# Editing a minibinder against a SpoU-type methyltransferase

The target is a SpoU-type tRNA/rRNA methyltransferase domain-containing protein from Candidatus Dojkabacteria: MKQLRGTELKRFNKQNSKHNFDILLILENIQYASNVAGIFRTADACGVQEIYLAGSSHTPPFGAKLQKASRSKEKRIPWKYFPNIDKAVKQARHKGYEVVGLELTDESQDIDEFISKNRNYKLAIIVGNEAQGLTNNALNNLDSAIYIPMFGKGASLNVGVSTAVLLYKLILK

The starting design was this 67-residue minibinder: QNFTEIQQKVIAIALGLLMEQGYKVDSPKMKVDLSELVKKDEDGDFVFREGMENKGKEALDFILSQN

The two are predicted to dock like this:
């Protein structure tokens, strides 16, 4: 462990004064509409650019109960539906996004390590089905896979929580 | 502490969602009741209880730093 001093400290502070991630969320097969609605609410708070809904994911409009949960954010954030993940990924890459999956795999990286090494600020992040995670097709489309290390029992996170924590890491300096 | 309004909102949302999933911080280094850090306001949004912004960030960073 070393103390940052002088020029190193000055350089470090400048690097951490601001960041501009351009985030596209891709929801693959999100089974419960309440999770989709909550993610729209979180995405609005975090400045997410757009949401892609793929496969069996629920799409707006939501019923009255779920519109309260989303605070009608589906009306403020652009979104598109794709019948499968291949089409969603193809469009994300066409727009210049690096495609990243939120999933624990034998090749996945700790999110903090990924952030420290990654230079592409346009990220399309795929989150998957509540029970099954990402499909094999989605995994085969990824440039990288990341996971969120967690302390404590019950470390399996609901997809809405995982999305919020992920966005926190990306937008917080 | 000096984080943006957006950062504060995101921290409060993450803590609030963790609280609703029943997540607990109970370790020798930190024991925190998340309901003491955040609450729902009249609109149903998660917000920090008064003065809890720094403690909330510390708690979330602890939760996310442990393996």
């Amino acid at each position: 462990m070393k103390q940052l001093r002088g020029t190193e400290l000055k350089r470090f502070n400048k690097q951490n004064s601001k960041h501009n991630f351009d985030i596209l969320l891709i929801l693959e097969n999100i089974q419960y509409a309440s999770n989709v609605a909550g993610i729209f609410r979180t995405a609005d708070a975090c400045g997410v650019q757009e949401i892609y809904l793929a496969g069996s994911s629920h799409t707006p409009p939501f019923g009255a109960k779920l519109q309260k949960a989303s605070r009608s954010k589906e009306k403020r954030i652009p979104w598109k539906y794709f019948p499968n993940i291949d089409k969603a990924v193809k469009q994300a890459r066409h727009k210049g996004y690096e495609v990243v999956g939120l999933e624990l795999t034998d090749e996945s990286q700790d999110i903090d390590e990924f952030i420290s090494k990654n230079r592409n600020y346009k990220l399309a992040i795929i989150v998957g089905n509540e029970a099954q995670g990402l499909t094999n097709n989605a995994l085969n489309n990824l440039d990288s896979a990341i996971y969120i290390p967690m302390f404590g029992k019950g470390a399996s996170l609901n997809v809405g929580v995982s999305t919020a924590v992920l966005l926190y890491k990306l937008i917080l300096k | 502490q000096n984080f943006t309004e957006i950062q504060q909102k995101v921290i409060a949302i993450a803590l609030g969602l963790l609280m609703e999933q029943g997540y607990k911080v109970d370790s020798p280094k930190m024991k925190v009741d998340l309901s003491e850090l955040v609450k729902k306001d009249e609109d149903g949004d998660f917000v920090f209880r008064e003065g809890m912004e720094n403690k909330g960030k510390e708690a979330l960073d602890f939760i996310l730093s442990q393996n």

The site centered on a target helix bearing Val161, Val165, Tyr168 and Ile171, where both binder helices rested. Nearby lay the target's Cys46 and a loop holding Met150 and Phe151, while its Arg41 and Arg71 supplied positive charge. All structures and binding effects described here were predicted, not measured.

A script chose the swaps, and each round was built on, and compared with, the running best.

## Round 1: p.Ser27Leu

The binder's Ser27, in a loop, lay against the target's Phe151. Think of p.Ser27Leu as a roughly neutral swap for predicted binding. Leucine found no steady partner, while binder Asp43 gained a salt bridge to target Arg71. The original contact was probably dispensable, and the starting design stayed.

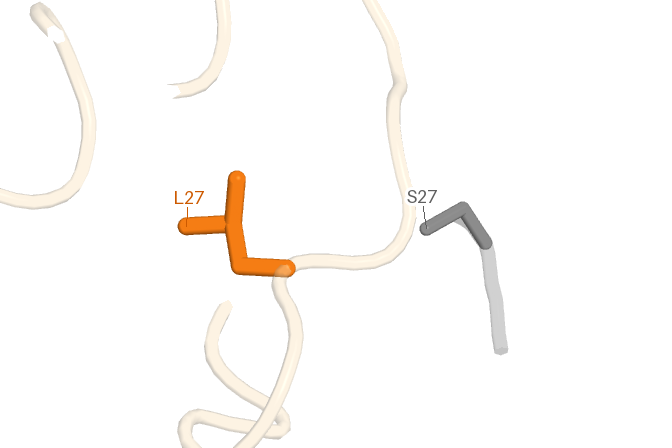
The p.Ser27Leu swap, with the old binder laid onto the new pose, old side chain gray and new orange; target residues, blue in close-ups, are too distant to appear. These views use one predicted model apiece and draw its polar contacts as dashes; a bond that most other predictions lack is treated as absent in the text.

## Round 2: p.Asn67Ser

Asn67, the binder's final residue, had no steady target contact. For modelled binding, p.Asn67Ser was essentially inconsequential. Serine was equally unengaged, as might be expected of a small polar residue at a chain end, and it was not kept.

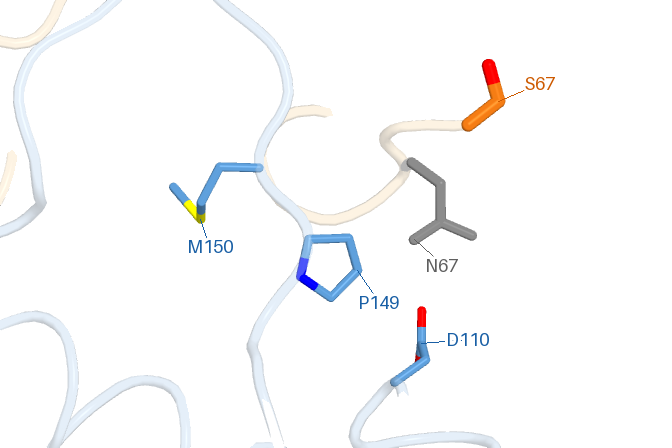
The p.Asn67Ser swap, with target Asp110, Pro149 and Met150.

## Round 3: p.Gln7Met/p.Phe62Thr

Gln7, in the binder's first helix, grazed target Ile171, Leu172 and Lys173, while Phe62, in the second, met target Phe151. Once p.Gln7Met/p.Phe62Thr was in the sequence, predicted affinity was about the same. The variant could not be placed reliably on the target, leaving the result without a structural explanation. Neither swap was kept.

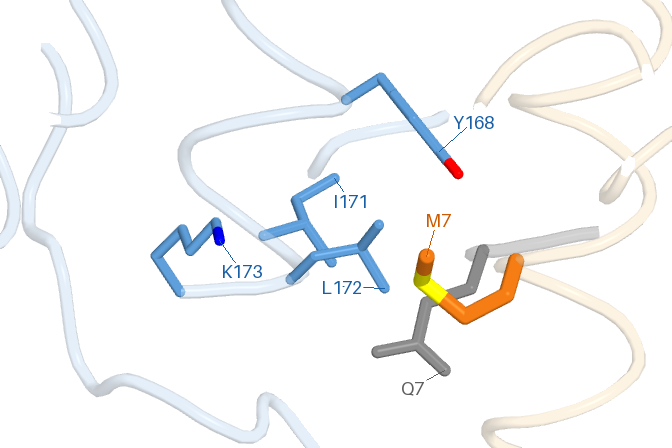
The p.Gln7Met swap, with target Tyr168, Ile171, Leu172 and Lys173.

## Round 4: p.Leu18Met/p.Ile63Val

The binder's Leu18, in the first helix, touched target Val161. Its Ile63, in the second, touched target Met150 and shared a backbone hydrogen bond with Phe151. Introducing p.Leu18Met/p.Ile63Val left computed affinity roughly unchanged. Both replacements reproduced the old contacts, plausibly because they stayed hydrophobic and a backbone bond needs no particular side chain. The starting design remained the running best.

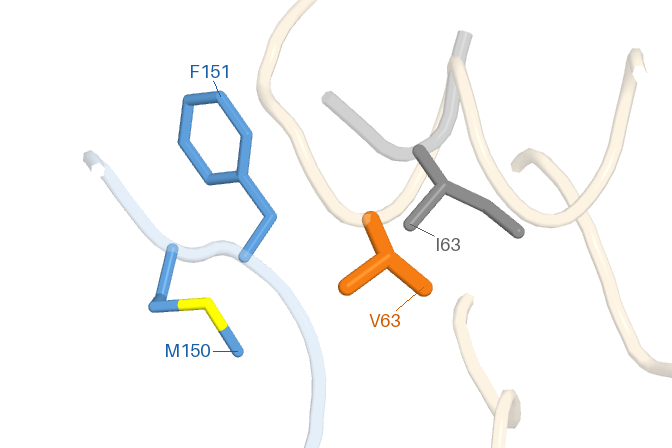
The p.Ile63Val swap, with target Met150 and Phe151.

## Round 5: p.Leu64Glu

Leu64, in the binder's second helix, nestled against target Val165, Tyr168 and Lys169. With p.Leu64Glu, the complex was predicted to form less readily. No dependable pose emerged, but burying a carboxylate against valine and an aromatic ring is probably costly, even with a lysine nearby. Leucine stayed.

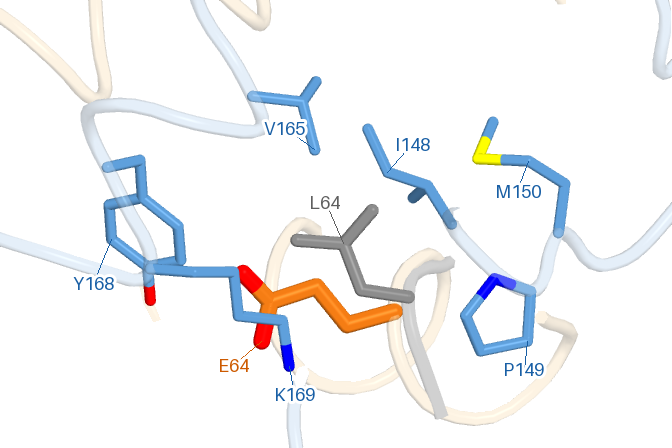
The p.Leu64Glu variant laid onto the earlier design's pose, with target residues including Val165, Tyr168 and Lys169.

## Round 6: p.Leu18Lys

This swap put a positive charge at binder Leu18, which faced target Val161. Following p.Leu18Lys, predicted binding was reduced, and the swap was dropped. The pose was uncertain. Since methionine had been tolerated here, the likely trouble was bringing a charge to a greasy surface.

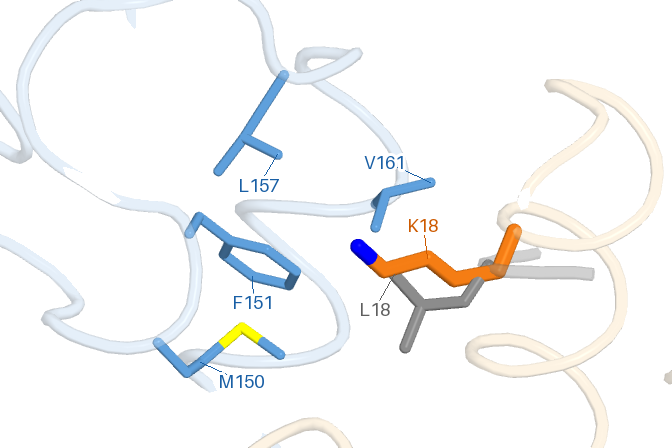
The p.Leu18Lys swap, with target Met150, Phe151, Leu157 and Val161.

## Round 7: p.Lys9Arg/p.Leu18Phe

Both positions sat in the binder's first helix, where Lys9 had no steady partner and Leu18 touched target Val161. Think of p.Lys9Arg/p.Leu18Phe as a large upgrade to predicted binding. It became the running best.

Arg9 rested on target Ala45 and hydrogen-bonded to its backbone, while Phe18 spread across target Leu157, Val161 and Val165. Elsewhere, binder Phe3 reached target Leu172, and binder Ile6 reached Cys46 and Ile171. Binder Tyr23 and Ile63 lost their packing with target Met150, as did Phe62 with Phe151.

Arginine's far-reaching hydrogen-bond donors and phenylalanine's broad ring may have seated the first helix more fully. Neither swap was tested alone, so the credit belongs to the pair.

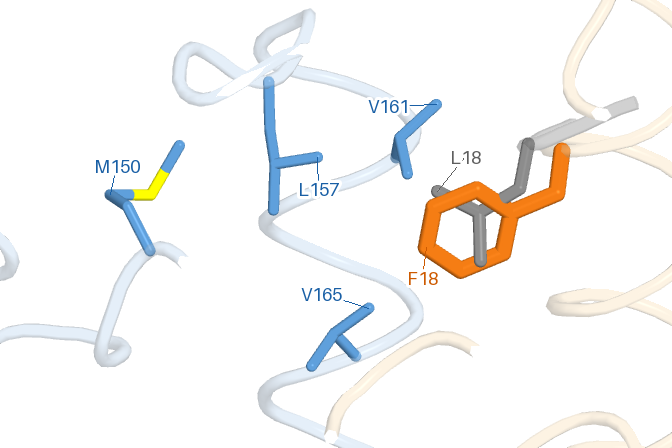
The p.Leu18Phe swap, with target Met150, Leu157, Val161 and Val165.

## Round 8: p.Ile11Leu

Ile11, in the binder's first helix, leaned on target Tyr168. For modelled binding, p.Ile11Leu was harmful, and it was discarded. Leucine still touched Tyr168 and also reached Leu172, so the contacts did not explain the loss. Isoleucine's branching near the backbone may simply fit better.

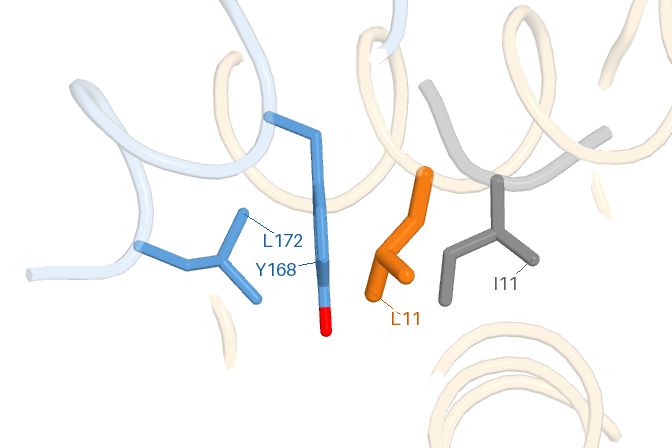
The p.Ile11Leu swap, with target Tyr168 and Leu172.

## Round 9: p.Asp45Pro/p.Gln66Trp

In the running best, Asp45, on a binder strand, formed a salt bridge with target Arg41, and Gln66, in the binder's tail, lay against target Phe151. Once p.Asp45Pro/p.Gln66Trp was in place, predicted affinity was much lower, and the pair was dropped. The pose was unreliable. Proline removes the charge and can disrupt a strand, while tryptophan adds considerable bulk, so either could have contributed.

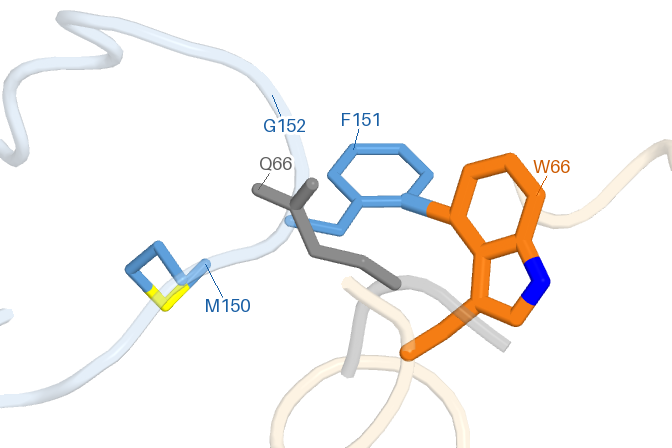
The p.Gln66Trp swap, with target Met150, Phe151 and Gly152.

## Round 10: p.Val10Leu/p.Gln66Ala

Val10, in the binder's first helix, sat among target Cys46, Leu167, Tyr168 and Ile171, while Gln66 touched target Phe151. Introducing p.Val10Leu/p.Gln66Ala sharply decreased computed affinity, and neither swap was kept.

Leu10 retained only Cys46, and Ala66 had no steady partner. Binder Phe3 lost target Leu172 and Arg9 lost its hydrogen bond, although binder Gln21 and Tyr23 gained bonds to the target backbone and Ser27 met Phe151. The longer leucine may have nudged the helix from its seat, but the loss of glutamine could also have mattered.

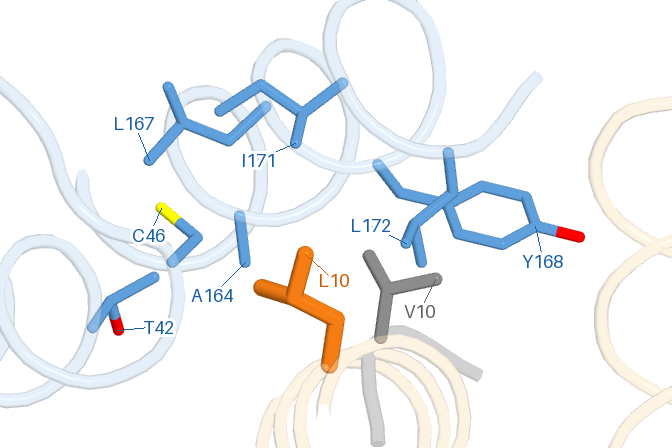
The p.Val10Leu swap, with target residues including Cys46, Leu167, Tyr168 and Ile171.

## Round 11: p.Gln66Val

Here the binder's Gln66, beside target Phe151, was changed alone. With p.Gln66Val, the complex was expected to form less readily, so glutamine stayed. Valine still touched Phe151, and binder Asp43 gained packing and a salt bridge with target Arg71. Nothing in those contacts accounted for the decline.

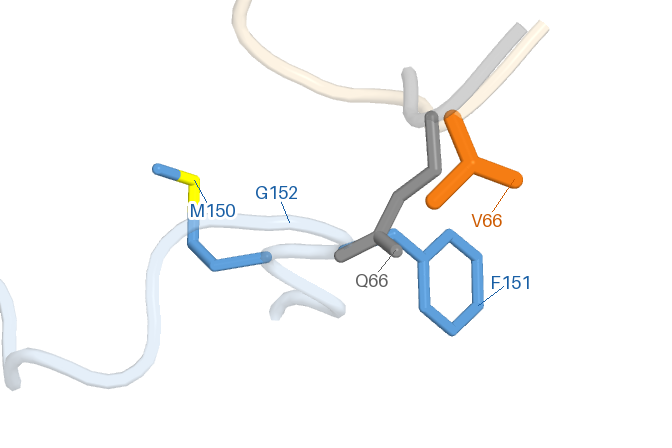
The p.Gln66Val swap, with target Met150, Phe151 and Gly152.

## Round 12: p.Val10Trp/p.Ile11Gly

The binder's Val10 occupied the patch formed by target Cys46, Leu167, Tyr168 and Ile171, and neighboring Ile11 also touched Tyr168. Following p.Val10Trp/p.Ile11Gly, predicted binding was greatly reduced, and the pair was set aside.

Trp10 kept valine's partners, added target His19 and hydrogen-bonded to the Ala45 backbone, while Gly11 only brushed Tyr168. The pose shifted: binder Gln7, Ala14 and Asp43 made new contacts, but Phe3 and Ile6 lost theirs. The bulky ring may have displaced the helix, and glycine may have loosened it.

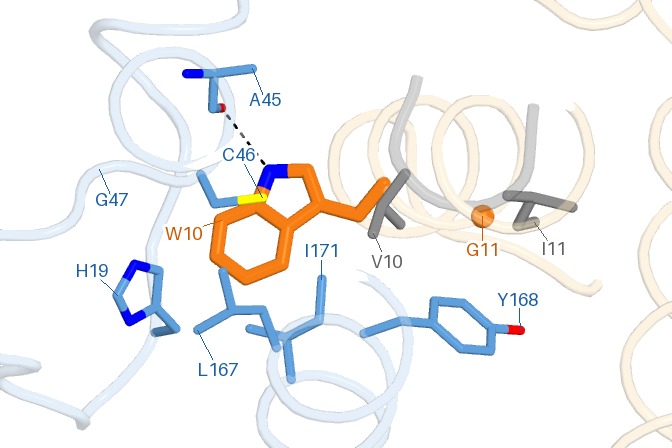
The p.Val10Trp/p.Ile11Gly swaps, with target residues including His19, Ala45, Cys46 and Tyr168.

## Round 13: p.Gln66Glu

This swap kept the shape of binder Gln66, next to target Phe151, but added a negative charge. Think of p.Gln66Glu as a large downgrade to predicted binding. Glutamate still met Phe151; binder Asp43 gained a salt bridge with target Arg71, and binder Ile6 lost target Cys46. Together with the valine result, this suggested a preference for a longer, neutral polar side chain, though the contacts did not show why. Glutamine was retained.

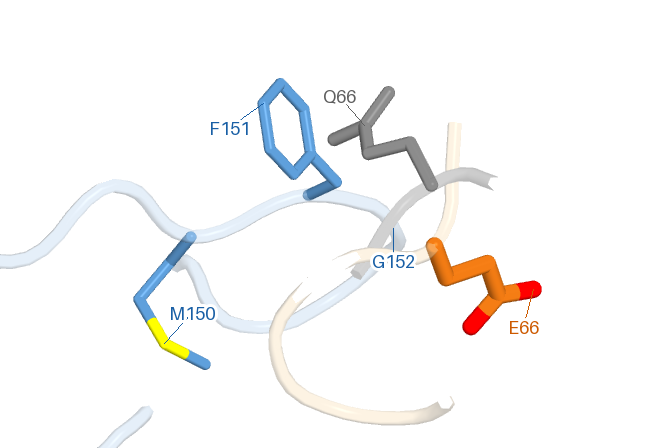
The p.Gln66Glu swap, with target Met150, Phe151 and Gly152.

## Round 14: p.Phe3Gln/p.Leu60Ala

Phe3, in the binder's opening loop, touched target Leu172, and Leu60, in its second helix, touched target Tyr168. For modelled binding, p.Phe3Gln/p.Leu60Ala was very harmful, and it was not adopted. The variant's placement was uncertain. Both swaps gave up hydrophobic surface, a plausible cause, but their shares could not be separated.

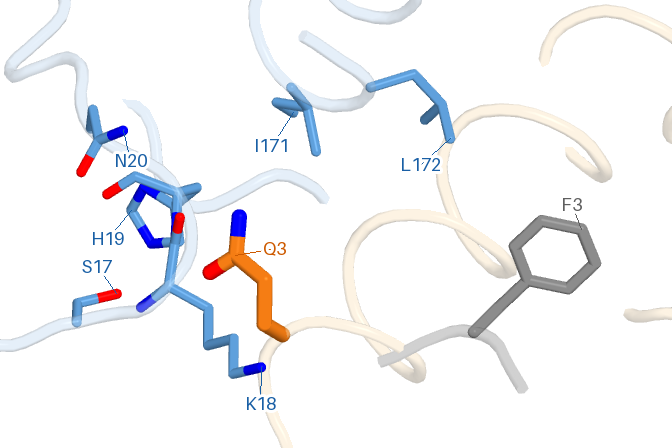
The p.Phe3Gln swap, with the variant laid onto the earlier design's pose and target residues including Ile171 and Leu172.

## Round 15: p.Asp45Phe

The binder's Asp45, salt-bridged to target Arg41, was now changed alone. Once p.Asp45Phe was in the sequence, computed affinity was far lower. The ring lay against Arg41 but could not pair with its charge. That lost bridge was the likely cause, consistent with the earlier proline variant, and aspartate stayed.

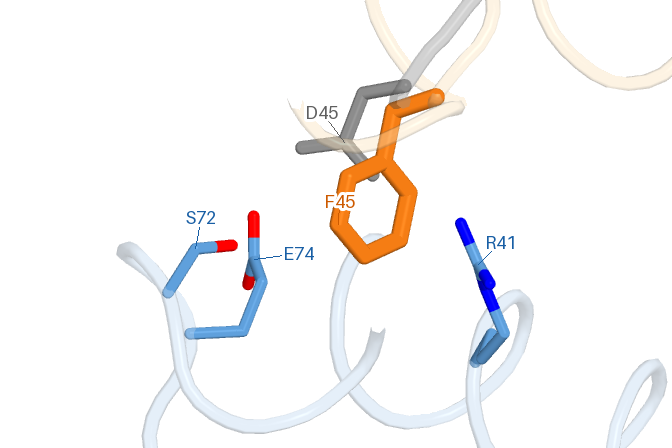
The p.Asp45Phe swap, with target Arg41, Ser72 and Glu74.

## Round 16: p.Ala14Gly/p.Ile63Asn

Ala14, in the binder's first helix, only skimmed target Ala164, and Ile63 by now made just glancing contact with target Phe151. Introducing p.Ala14Gly/p.Ile63Asn greatly decreased predicted affinity, and both swaps were dropped. No trustworthy pose was obtained. Glycine and asparagine are poor helix formers, so the damage may have been to the binder's own fold.

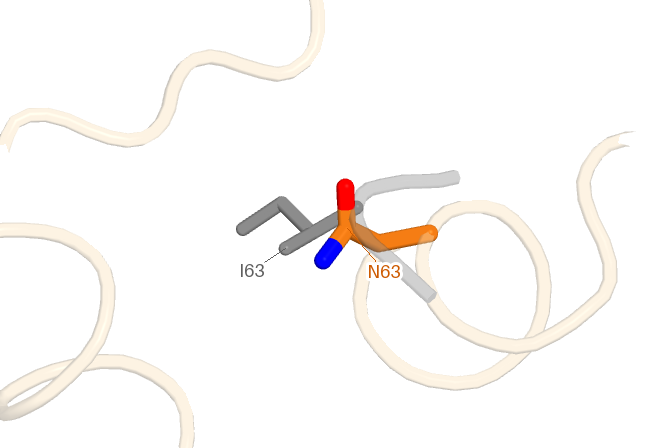
The p.Ile63Asn swap, with no target residue near enough to be drawn.

## Round 17: p.Ala14Thr

The binder's Ala14 was still only just within reach of target Ala164. With p.Ala14Thr, the complex was predicted to form more readily, and this became the running best. Threonine settled against target Ala164 and Val165, and binder Lys57 gained contact with target Tyr168. The slightly larger side chain probably filled space that alanine had left empty.

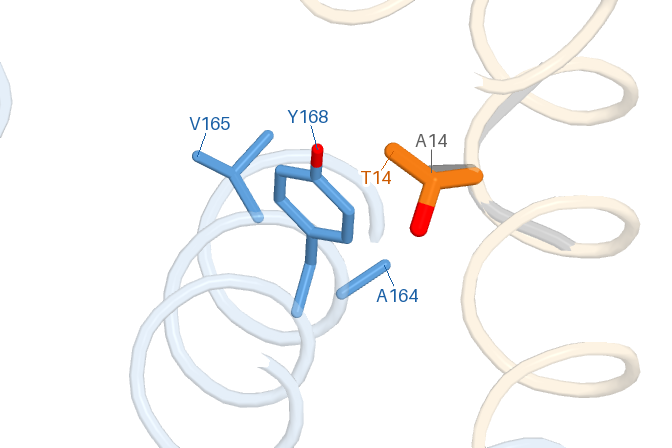
The p.Ala14Thr swap, with target Ala164, Val165 and Tyr168.

## The resulting design

The best design overall carried p.Lys9Arg/p.Ala14Thr/p.Leu18Phe: QNFTEIQQRVIAITLGLFMEQGYKVDSPKMKVDLSELVKKDEDGDFVFREGMENKGKEALDFILSQN

It was predicted to bind far better than the starting design, and its interface was modelled with confidence.

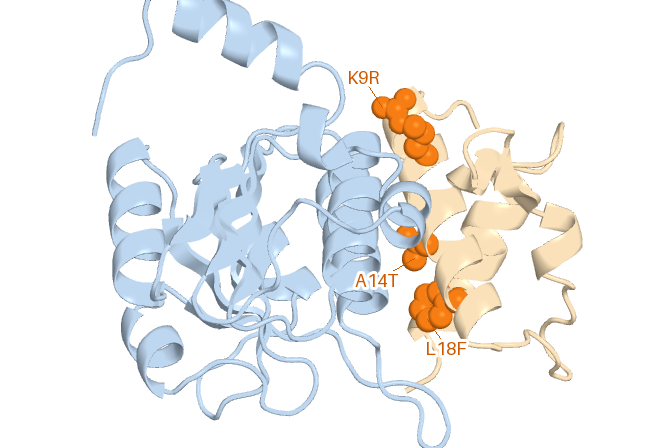
The whole final complex, with the target pale blue, the binder pale orange and side chains that differ from the start as orange spheres.

## What this target wants from a binder

The predictions favor a closely fitted, mostly hydrophobic face along the target helix from Val161 to Leu172. On the binder's first helix, that means compact valine at 10, isoleucine at 11 against target Tyr168, and threonine at 14 over target Ala164 and Val165. Phenylalanine at 18, covering target Phe151, Val161 and Val165, was favored together with arginine at 9, which bonds to the target's Ala45 backbone. Binder Phe3, Ile6, Leu60 and Leu64 extend the hydrophobic face, though only Leu64 was tested alone, and binder Lys57 and Asp61 hydrogen-bond to target Tyr168.

At the edges, the predictions favor aspartate at binder position 45, paired with target Arg41, and glutamine at 66, beside the target's Phe151 and Gly152. Binder positions 27 and 67 appeared tolerant of the swaps tried.

The models argue against lysine at binder position 18, glutamate at 64 or 66, and losing the charge at 45. More tentatively, since these came in paired swaps, they disfavor larger residues at 10 and glycine in the first helix. Extra contacts alone were a poor guide, as several variants gained them while losing predicted affinity.